# Minibinder design against an FMN-binding negative transcriptional regulator

The target is an FMN-binding negative transcriptional regulator from Betaproteobacteria.

Target sequence: MTFYIPRHFRVDDAATLERFVAWNGFATLVSAGGDGLSVSHVPLLASRGGDGRLRLEGHLARANAHWESLEAADEVLAIFEGPHAYVSPSWYANHPSVPTWNYAVVHARGKAALLPPERLPALLDRLSRQYEEGRPAPWRMPDLPAEFTAKMLAAIVGFEIVVERLEGKFKLSQNRRPEDVERVIAALEREGQGALAALMRAQALRPPESR

Starting minibinder sequence: MSEEERERRRRERLALALLMLAEDSDAADVESMEKLQELARKFIDTGELKELEEYLEEVIRRNEEEQREYRRGR

Folding the sequences together gives this model.
């Protein structure tokens, strides 16, 4: 299975890809089985184990049958979608120009396994901490009685994906002159697409590695 | 509208269609996008189509070759 990434939009820097996964952590999770595709939409947490490999951890409701096929699948795919928007040629100074879309996406491929149930409380605590970070009164998962932990384990299934391949495509007007990049950024800000504009600004500050 | 203006409009429409091929295929990097725009303006102004078409074909072919090499090297 192929992720089409032209060189000028390819992201190879591991730190950049991992930050993107952390910032856009609500993923589309896909696996193939004998009965076709299974698809779930879940947050995934990235970490590195003692073996140095990237892992993505999440959970599914036990009623969501997708967990049954995750362990059996030869490969699973997690898709992390960043911001995206239409780009009007009317925003450019340089013409002729045509419409396009800007977007950023990261694919993670690897092997899934179910987590031991005793790891679920720590996983849920880490998930909430990541999304509570920086809030003025952050919520914290309370220390739970054993009976409540047992009810939790009966309702959800934890899993991890050991990532074998991590690939990014950032289409952010890198093939346009700096003047047009700035015009697109300004237009996106006016249209309420601030997340995409911020990503384009971050891309424009990266030094060119080759010409 | 004059004959010259009608002909210029026809060239503008064709230039946009050709640029759309480059954009929709994601084949153009910064250098090739700038060159394609330059050649598109030249075609609109002078009628020189062959240079634009040949360069566009080269851009698309080069990108396809790079994608094959990338898959082979993974």
């Amino acid at each position: 299975m192929t992720f089409y990434i032209p060189r000028h939009f390819r992201v190879d820097d591991a730190a950049t890809l991992e930050r993107f996964v952390a910032w856009n952590g609500f993923a589309t999770l896909v696996s193939a089985g004998g009965d076709g595709l299974s698809v779930s939409h879940v947050p995934l947490l990235a970490s590195r184990g003692g073996d140095g490999r990237l892992r993505l951890e999440g959970h599914l409701a036990r009623a969501n049958a997708h967990w049954e096929s995750l362990e059996a699948a030869d490969e699973v795919l997690a898709i992390f979608e960043g911001p995206h928007a239409y780009v009007s040629p009317s925003w450019y100074a340089n013409h002729p120009s045509v419409p396009t879309w800007n977007y950023a996406v990261v694919h993670a491929r690897g092997k899934a396994a179910l987590l031991p149930p005793e790891r679920l409380p720590a996983l849920l605590d880490r998930l909430s901490r990541q999304y509570e970070e920086g809030r003025p009164a952050p919520w914290r998962m309370p220390d739970l009685p054993a009976e409540f932990t047992a009810k939790m384990l009966a309702a959800i299934v934890g899993f991890e994906i050991v990532v074998e391949r991590l690939e990014g495509k950032f289409k952010l007007s890198q093939n346009r002159r700096p003047e047009d990049v700035e015009r697109v950024i300004a237009a996106l800000e006016r249209e309420g697409q601030g997340a995409l504009a911020a990503l384009m600004r971050a891309q424009a500050l990266r030094p060119p590695e080759s010409r | 509208m004059s004959e010259e203006e009608r002909e210029r409009r026809r060239r503008e429409r064709l230039a946009l269609a050709l640029l759309m091929l480059a954009e929709d295929s994601d084949a153009a990097d910064v250098e090739s996008m700038e060159k394609l725009q330059e050649l598109a303006r030249k075609f609109i102004d002078t009628g020189e189509l062959k240079e634009l078409e040949e360069y566009l074909e080269e851009v698309i072919r080069r990108n396809e070759e790079e994608q094959r090499e990338y898959r082979r090297g993974r």

All structures and binding outcomes here are computed predictions, with no affinity measurements behind them.

## Design 1: D26N

Binder Asp26, in the loop after helix 1, forms salt bridges with target Lys169 and Lys171. It also rests against target Tyr4, Pro6 and Phe9 and makes a backbone hydrogen bond with His8. D26N is predicted to weaken binding relative to the starting design, which remains the current lead. The variant cannot be placed reliably on the target. Asparagine keeps roughly the same shape but is neutral, suggesting that the lysines need a negative partner.

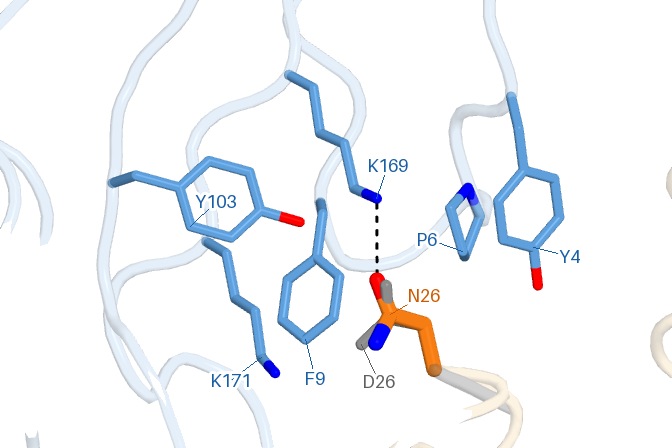
D26N near target Tyr4, Phe9, Lys169 and Lys171, with the old side chain gray, the new one orange and target residues blue. Dashes in these pictures mark polar contacts in a single prediction; some don't hold up in repeat predictions, and the text doesn't count them.

## Design 2: E34R and Q37Y

In binder helix 2, Glu34 lies against target Arg177, while Gln37 hydrogen-bonds to target Ser97 and the backbone of Asn94 and Pro96. Together, the mutations are expected to reduce affinity sharply, and no dependable binding mode emerges. Tyrosine probably cannot reproduce the amide's hydrogen bonds, and arginine may repel target Arg177, but the effects cannot be separated.

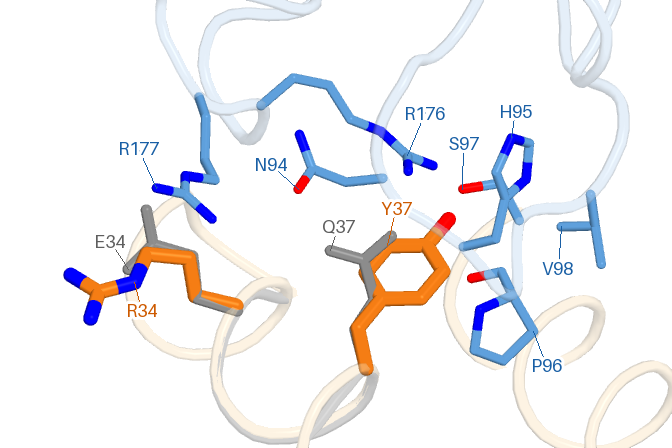
E34R and Q37Y overlaid on the lead's pose, near target Asn94, Pro96, Ser97 and Arg177.

## Design 3: V30R and E34K

Binder Val30, early in helix 2, touches target Asn175, and Glu34 touches target Arg177. This pair is predicted to boost binding and becomes the current lead.

Binder Arg30 keeps the Asn175 contact and adds hydrogen bonds to the backbone of target Gln174 and Arg176, despite the like charge of target Arg211 nearby. Binder Lys34 still lies against Arg177. Arginine's reach and hydrogen-bond donors plausibly explain the gain, although neither mutation is tested alone.

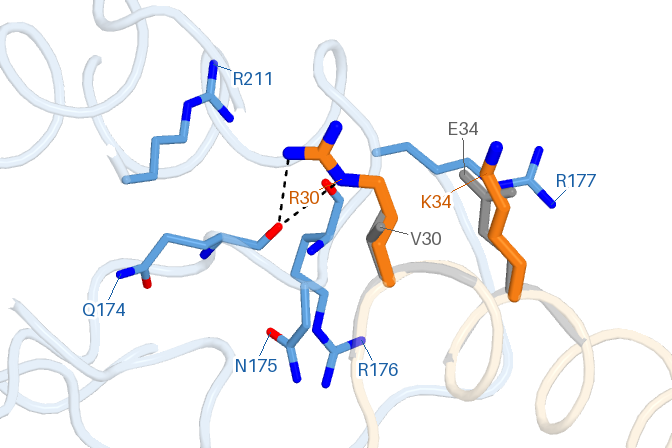
V30R and E34K beside target Gln174, Asn175, Arg176, Arg177 and Arg211.

## Design 4: M33T and R74W

Binder Met33, in helix 2, sits against target Arg176. The binder's terminal Arg74 forms a salt bridge with target Glu167 and lies close to the like-charged Arg165. The mutations are predicted to diminish binding, so Design 3 stays the lead.

Binder Thr33 still touches Arg176 and gains a hydrogen bond to target Asn175, but binder Arg30 loses its bond to the Arg176 backbone. Trp74 covers target Arg165 and Glu167 without the salt bridge. The lost polar interactions may outweigh the new contacts.

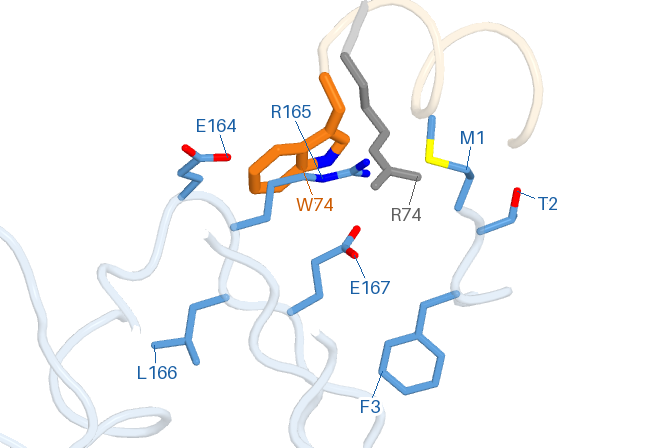
R74W near target Arg165 and Glu167.

## Design 5: L19V

Binder Leu19, in helix 1, makes a hydrophobic contact with target Pro96. Shortening it to valine is expected to reduce affinity. Val19 only grazes target Pro96 and Val98, and neighbouring binder Met20 loses contact with target Pro99. Leucine's extra length appears necessary to fill this nonpolar patch.

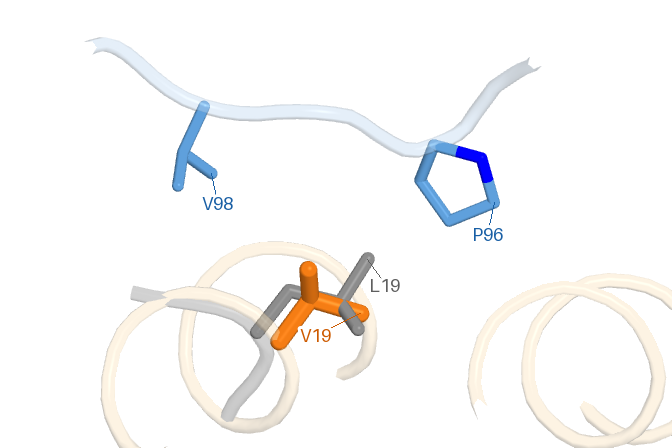
L19V beside target Pro96 and Val98.

## Design 6: M20W and Q37M

Binder Met20 covers target Val98 and Pro99 from helix 1, and Gln37 hydrogen-bonds to the same target loop at Asn94, Pro96 and Ser97. Replacing both is predicted to weaken binding.

Trp20 touches only Val98, while Met37 rests on target Asn94 and His95 without the hydrogen bonds. Binder Arg30 also loses its bond to target Arg176, and Lys34 its contact with Arg177. Nonpolar contact seems a poor substitute for glutamine's amide, though the tryptophan may contribute to the loss.

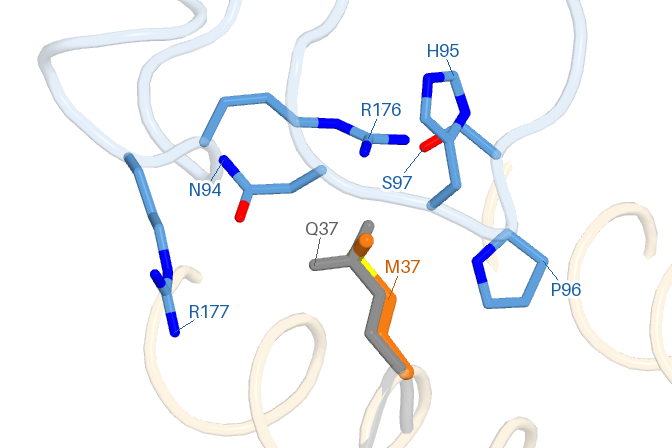
Q37M near target Asn94, His95, Pro96 and Ser97.

## Design 7: D26W and D29V

Both binder aspartates are in the loop after helix 1, where Asp26 pairs with target Lys169 and Lys171 and Asp29 touches target His8. The combination is predicted to diminish binding severely, and the arrangement of the complex becomes uncertain. Removing the charge at 26 is a likely cause, given Design 1. The share of D29V is unknown.

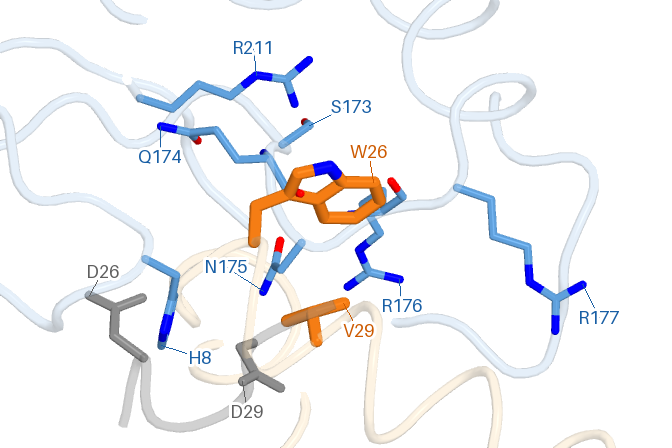
D26W and D29V overlaid on the lead's pose, with target His8, Gln174, Asn175 and Arg176.

## Design 8: E23M and R71Y

Binder Glu23, in helix 1, touches target Val98, hydrogen-bonds to Thr100 and forms salt bridges with Lys171 and Arg176. Binder Arg71, in helix 3, touches target Thr2. These mutations are expected to reduce affinity.

Met23 still lies against Val98 and Thr100 but makes none of the polar interactions. Tyr71 keeps the Thr2 contact and adds a hydrogen bond to the backbone of target Phe3, while binder Arg74 loses its salt bridge with target Glu167. The new bond probably cannot make up for the lost charge pairs.

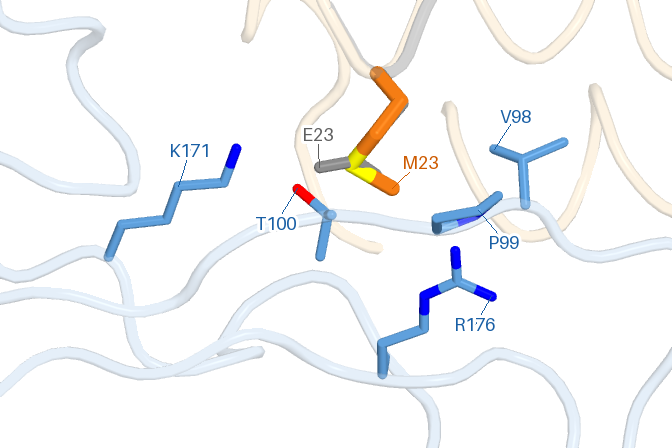
E23M among target Val98, Thr100, Lys171 and Arg176.

## Design 9: A40Q and R41Y

In binder helix 2, Ala40 sits against target Pro96, and Arg41 hydrogen-bonds to the backbone of target His95, near the like-charged Arg177. The pair is predicted to weaken binding greatly, leaving no trustworthy model of the complex. Glutamine may crowd the proline, or tyrosine may fail to replace arginine's hydrogen bond.

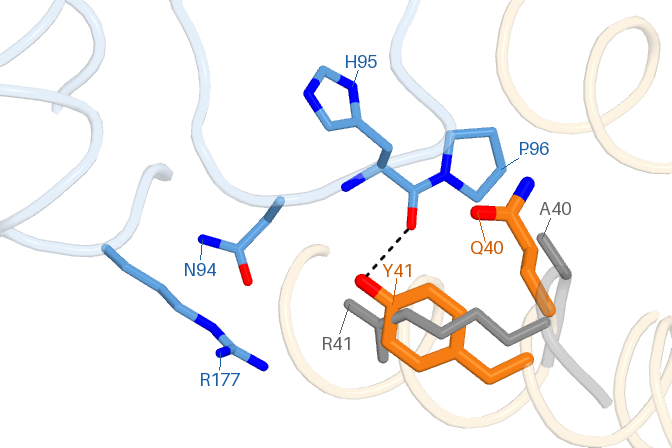
A40Q and R41Y near target Asn94, His95, Pro96 and Arg177.

## Design 10: D26I and R41L

Binder Asp26 pairs with target Lys169 and Lys171, and binder Arg41 bonds to the backbone of target His95. Making both hydrophobic is expected to reduce affinity substantially. The binder's placement is unresolved, so new contacts cannot be read. Neither new side chain can form a salt bridge or hydrogen bond, which plausibly undermines both sites.

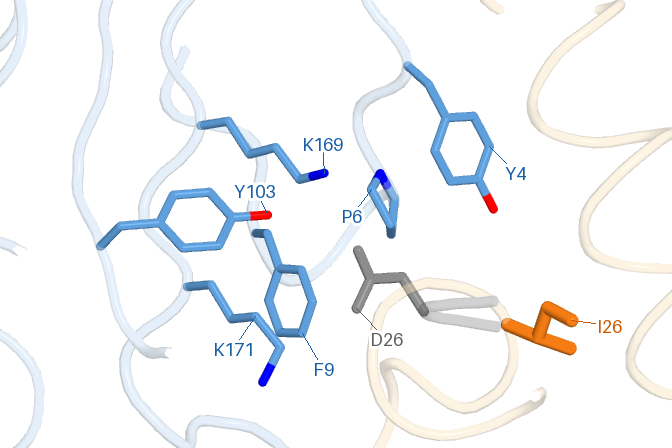
D26I near target Tyr4, Pro6, Phe9, Lys169 and Lys171.

## Design 11: A27Y and A40M

Binder Ala27, in the loop after helix 1, only brushes target His8, whereas Ala40 directly contacts target Pro96. A large drop in affinity is predicted when both are enlarged, and the modelled orientation is unreliable. As in Design 9, there may be too little room at position 40, but both designs carry another mutation that could be responsible.

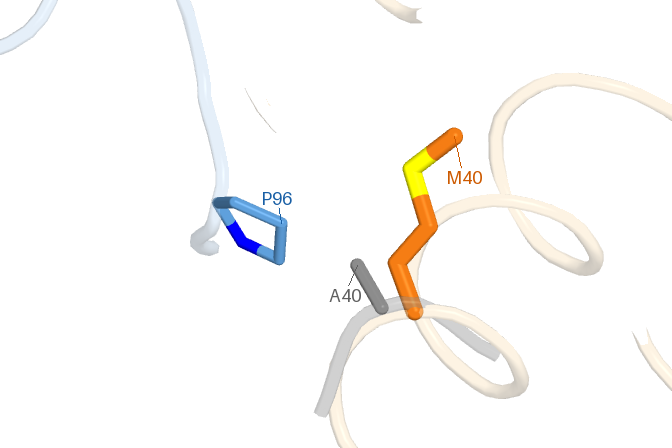
A40M beside target Pro96.

## Design 12: M20F and D26I

Binder Met20 lies on target Val98 and Pro99, and binder Asp26 sits between the target's N-terminal loop and its Lys169 and Lys171. These substitutions are predicted to diminish binding markedly, with no well-defined complex. D26I is shared with Design 10 and is the likelier cause, so little can be concluded about phenylalanine at 20.

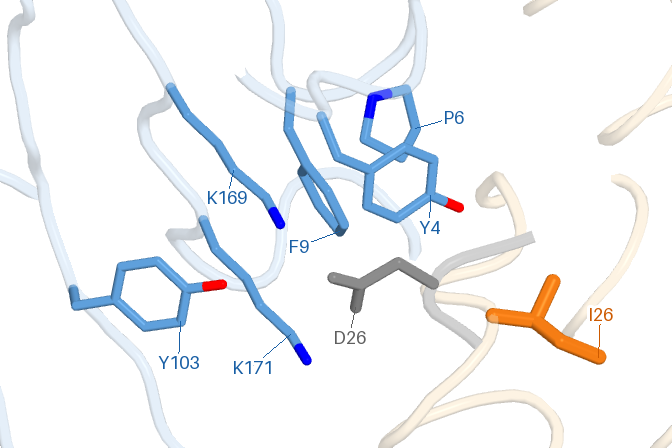
D26I overlaid on the lead's pose, near target Tyr4, Phe9, Lys169 and Lys171.

## Design 13: D26Y

Besides its lysine partners, binder Asp26 has the aromatic target residues Tyr4 and Phe9 as neighbours. D26Y alone is predicted to weaken binding drastically, and the binder has no credible position on the target. Every replacement tried here removes the charge, and the bulky ones fare worse than asparagine. The site therefore appears to need both negative charge and small size.

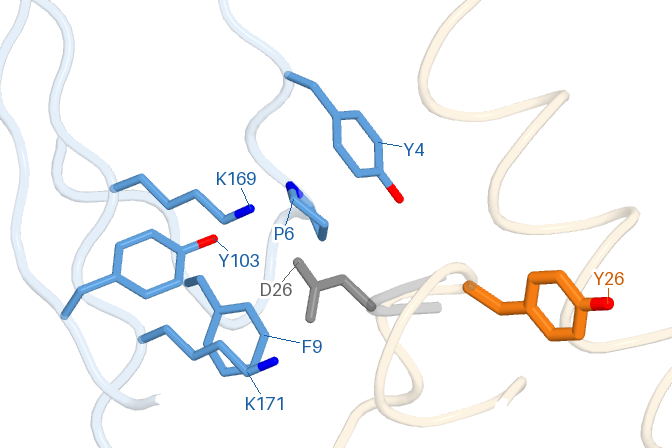
D26Y overlaid on the lead's pose, among target Tyr4, Pro6, Phe9, Tyr103, Lys169 and Lys171.

## Design 14: K34D

Binder Lys34, carried from Design 3, rests against target Arg177. K34D is expected to enhance affinity, and this design takes over as the current lead.

Asp34 keeps the contact and adds a salt bridge with Arg177, so turning like charges into an attractive pair is the probable reason. The original glutamate showed no such bridge, which suggests that side-chain length matters too. Design 3 may thus have improved in spite of its lysine.

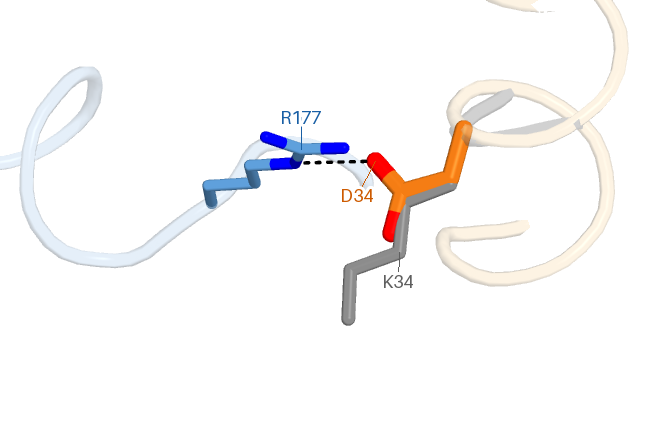
K34D beside target Arg177.

## Design 15: N63E and Q67W

In binder helix 3, Asn63 hydrogen-bonds to target Tyr4, while Gln67 touches Tyr4 and bonds to the backbone of target Ile5. The mutations are predicted to leave binding essentially unchanged, and Design 14 remains the lead.

Glu63 keeps the Tyr4 bond and also touches target Pro6. Trp67 spreads over target Phe3, Tyr4 and Ile5 but gives up the backbone bond. Elsewhere, binder Glu66 gains a salt bridge with target Arg10, and binder Tyr70 loses its hydrogen bond to target Glu167. Gains and losses seem to cancel.

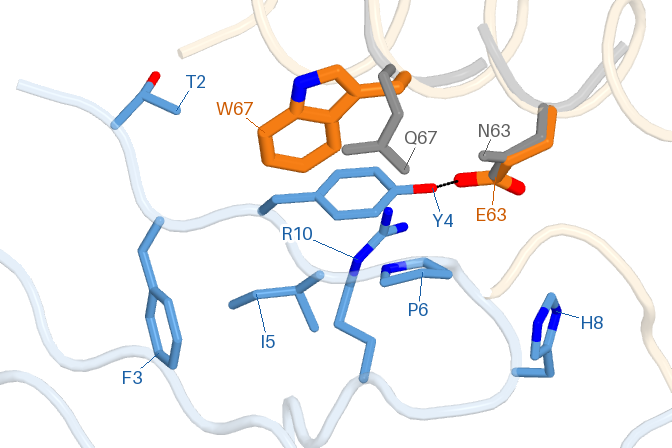
N63E and Q67W along target Phe3, Tyr4, Ile5, Pro6 and Arg10.

## Design 16: A27V and R62K

Binder Ala27 makes only glancing contact with target Tyr4 and His8, and Arg62, in helix 3, has no persistent contact with the target. The pair is predicted to strengthen binding and is carried forward as the current lead. Val27 remains just as peripheral, and Lys62 does not steadily engage the target either, so the contacts do not explain the gain.

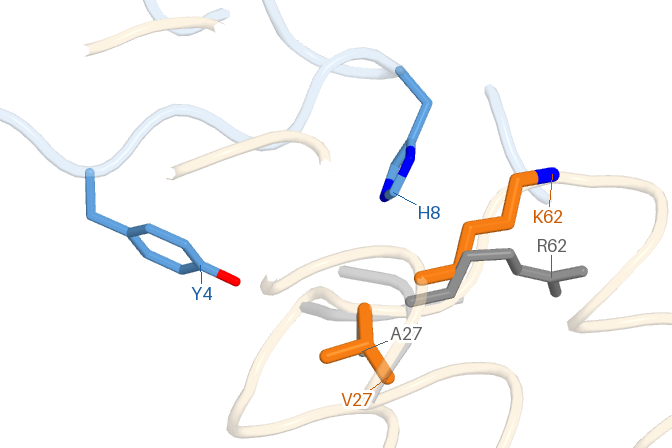
A27V and R62K, with target Tyr4 and His8.

## Design 17: E23R and N63F

Binder Glu23 bonds to target Thr100 and pairs with Lys171 and Arg176, while binder Asn63 hydrogen-bonds to target Tyr4. Affinity is expected to fall steeply with these mutations, and the binding geometry can no longer be trusted. Arginine at 23 would face positive target residues, a likely penalty consistent with Design 8. Phenylalanine at 63 also cannot keep the Tyr4 hydrogen bond and may add to the loss.

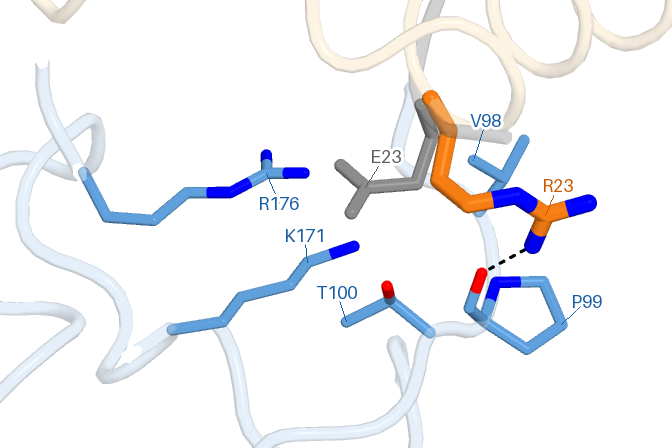
E23R near target Val98, Thr100, Lys171 and Arg176.

## The best design

Design 16 is the best overall, differing from the start by A27V, V30R, E34D and R62K. It is predicted to bind far more strongly than the starting design, and its interface is modelled with confidence. In this model, binder Asp34 keeps its salt bridge with target Arg177. Binder Arg30 lies against target Asn175 and Pro178, without the backbone hydrogen bonds seen in Design 3.

Final sequence: MSEEERERRRRERLALALLMLAEDSDVADRESMDKLQELARKFIDTGELKELEEYLEEVIRKNEEEQREYRRGR

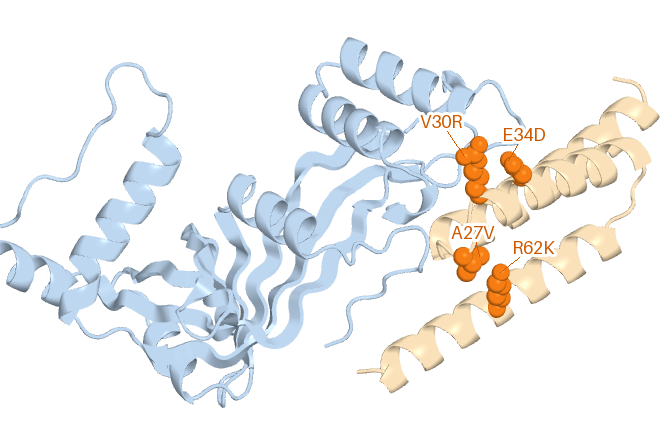
The whole final complex, with the target pale blue, the binder pale orange and side chains that differ from the start as orange spheres.

## What this target wants from a binder

Above all, the predictions favor acidic binder residues facing the target's positive charges: Asp26 at Lys169 and Lys171, Glu23 at Lys171 and Arg176, and Asp34 at Arg177. Single mutations support positions 26 and 34, while the evidence for 23 comes from paired changes.

Along the target loop from Asn94 to Pro99, they favor a hydrophobic side chain with leucine's reach at binder position 19. More tentatively, they favor keeping Met20, the hydrogen-bonding Gln37 and Arg41, and a small Ala40. Arginine at 30 appears to suit the target loop around Asn175. In binder helix 3, Asn63 and Gln67 can be exchanged together for glutamate and tryptophan with no predicted benefit, and Arg74 is probably worth keeping for target Glu167. Val27 and Lys62 are favored as a pair, for unclear reasons.

The predictions argue against neutral or bulky residues at binder position 26, positive charge at 23 or 34, shortening Leu19, and trading established salt bridges or hydrogen bonds for nonpolar bulk.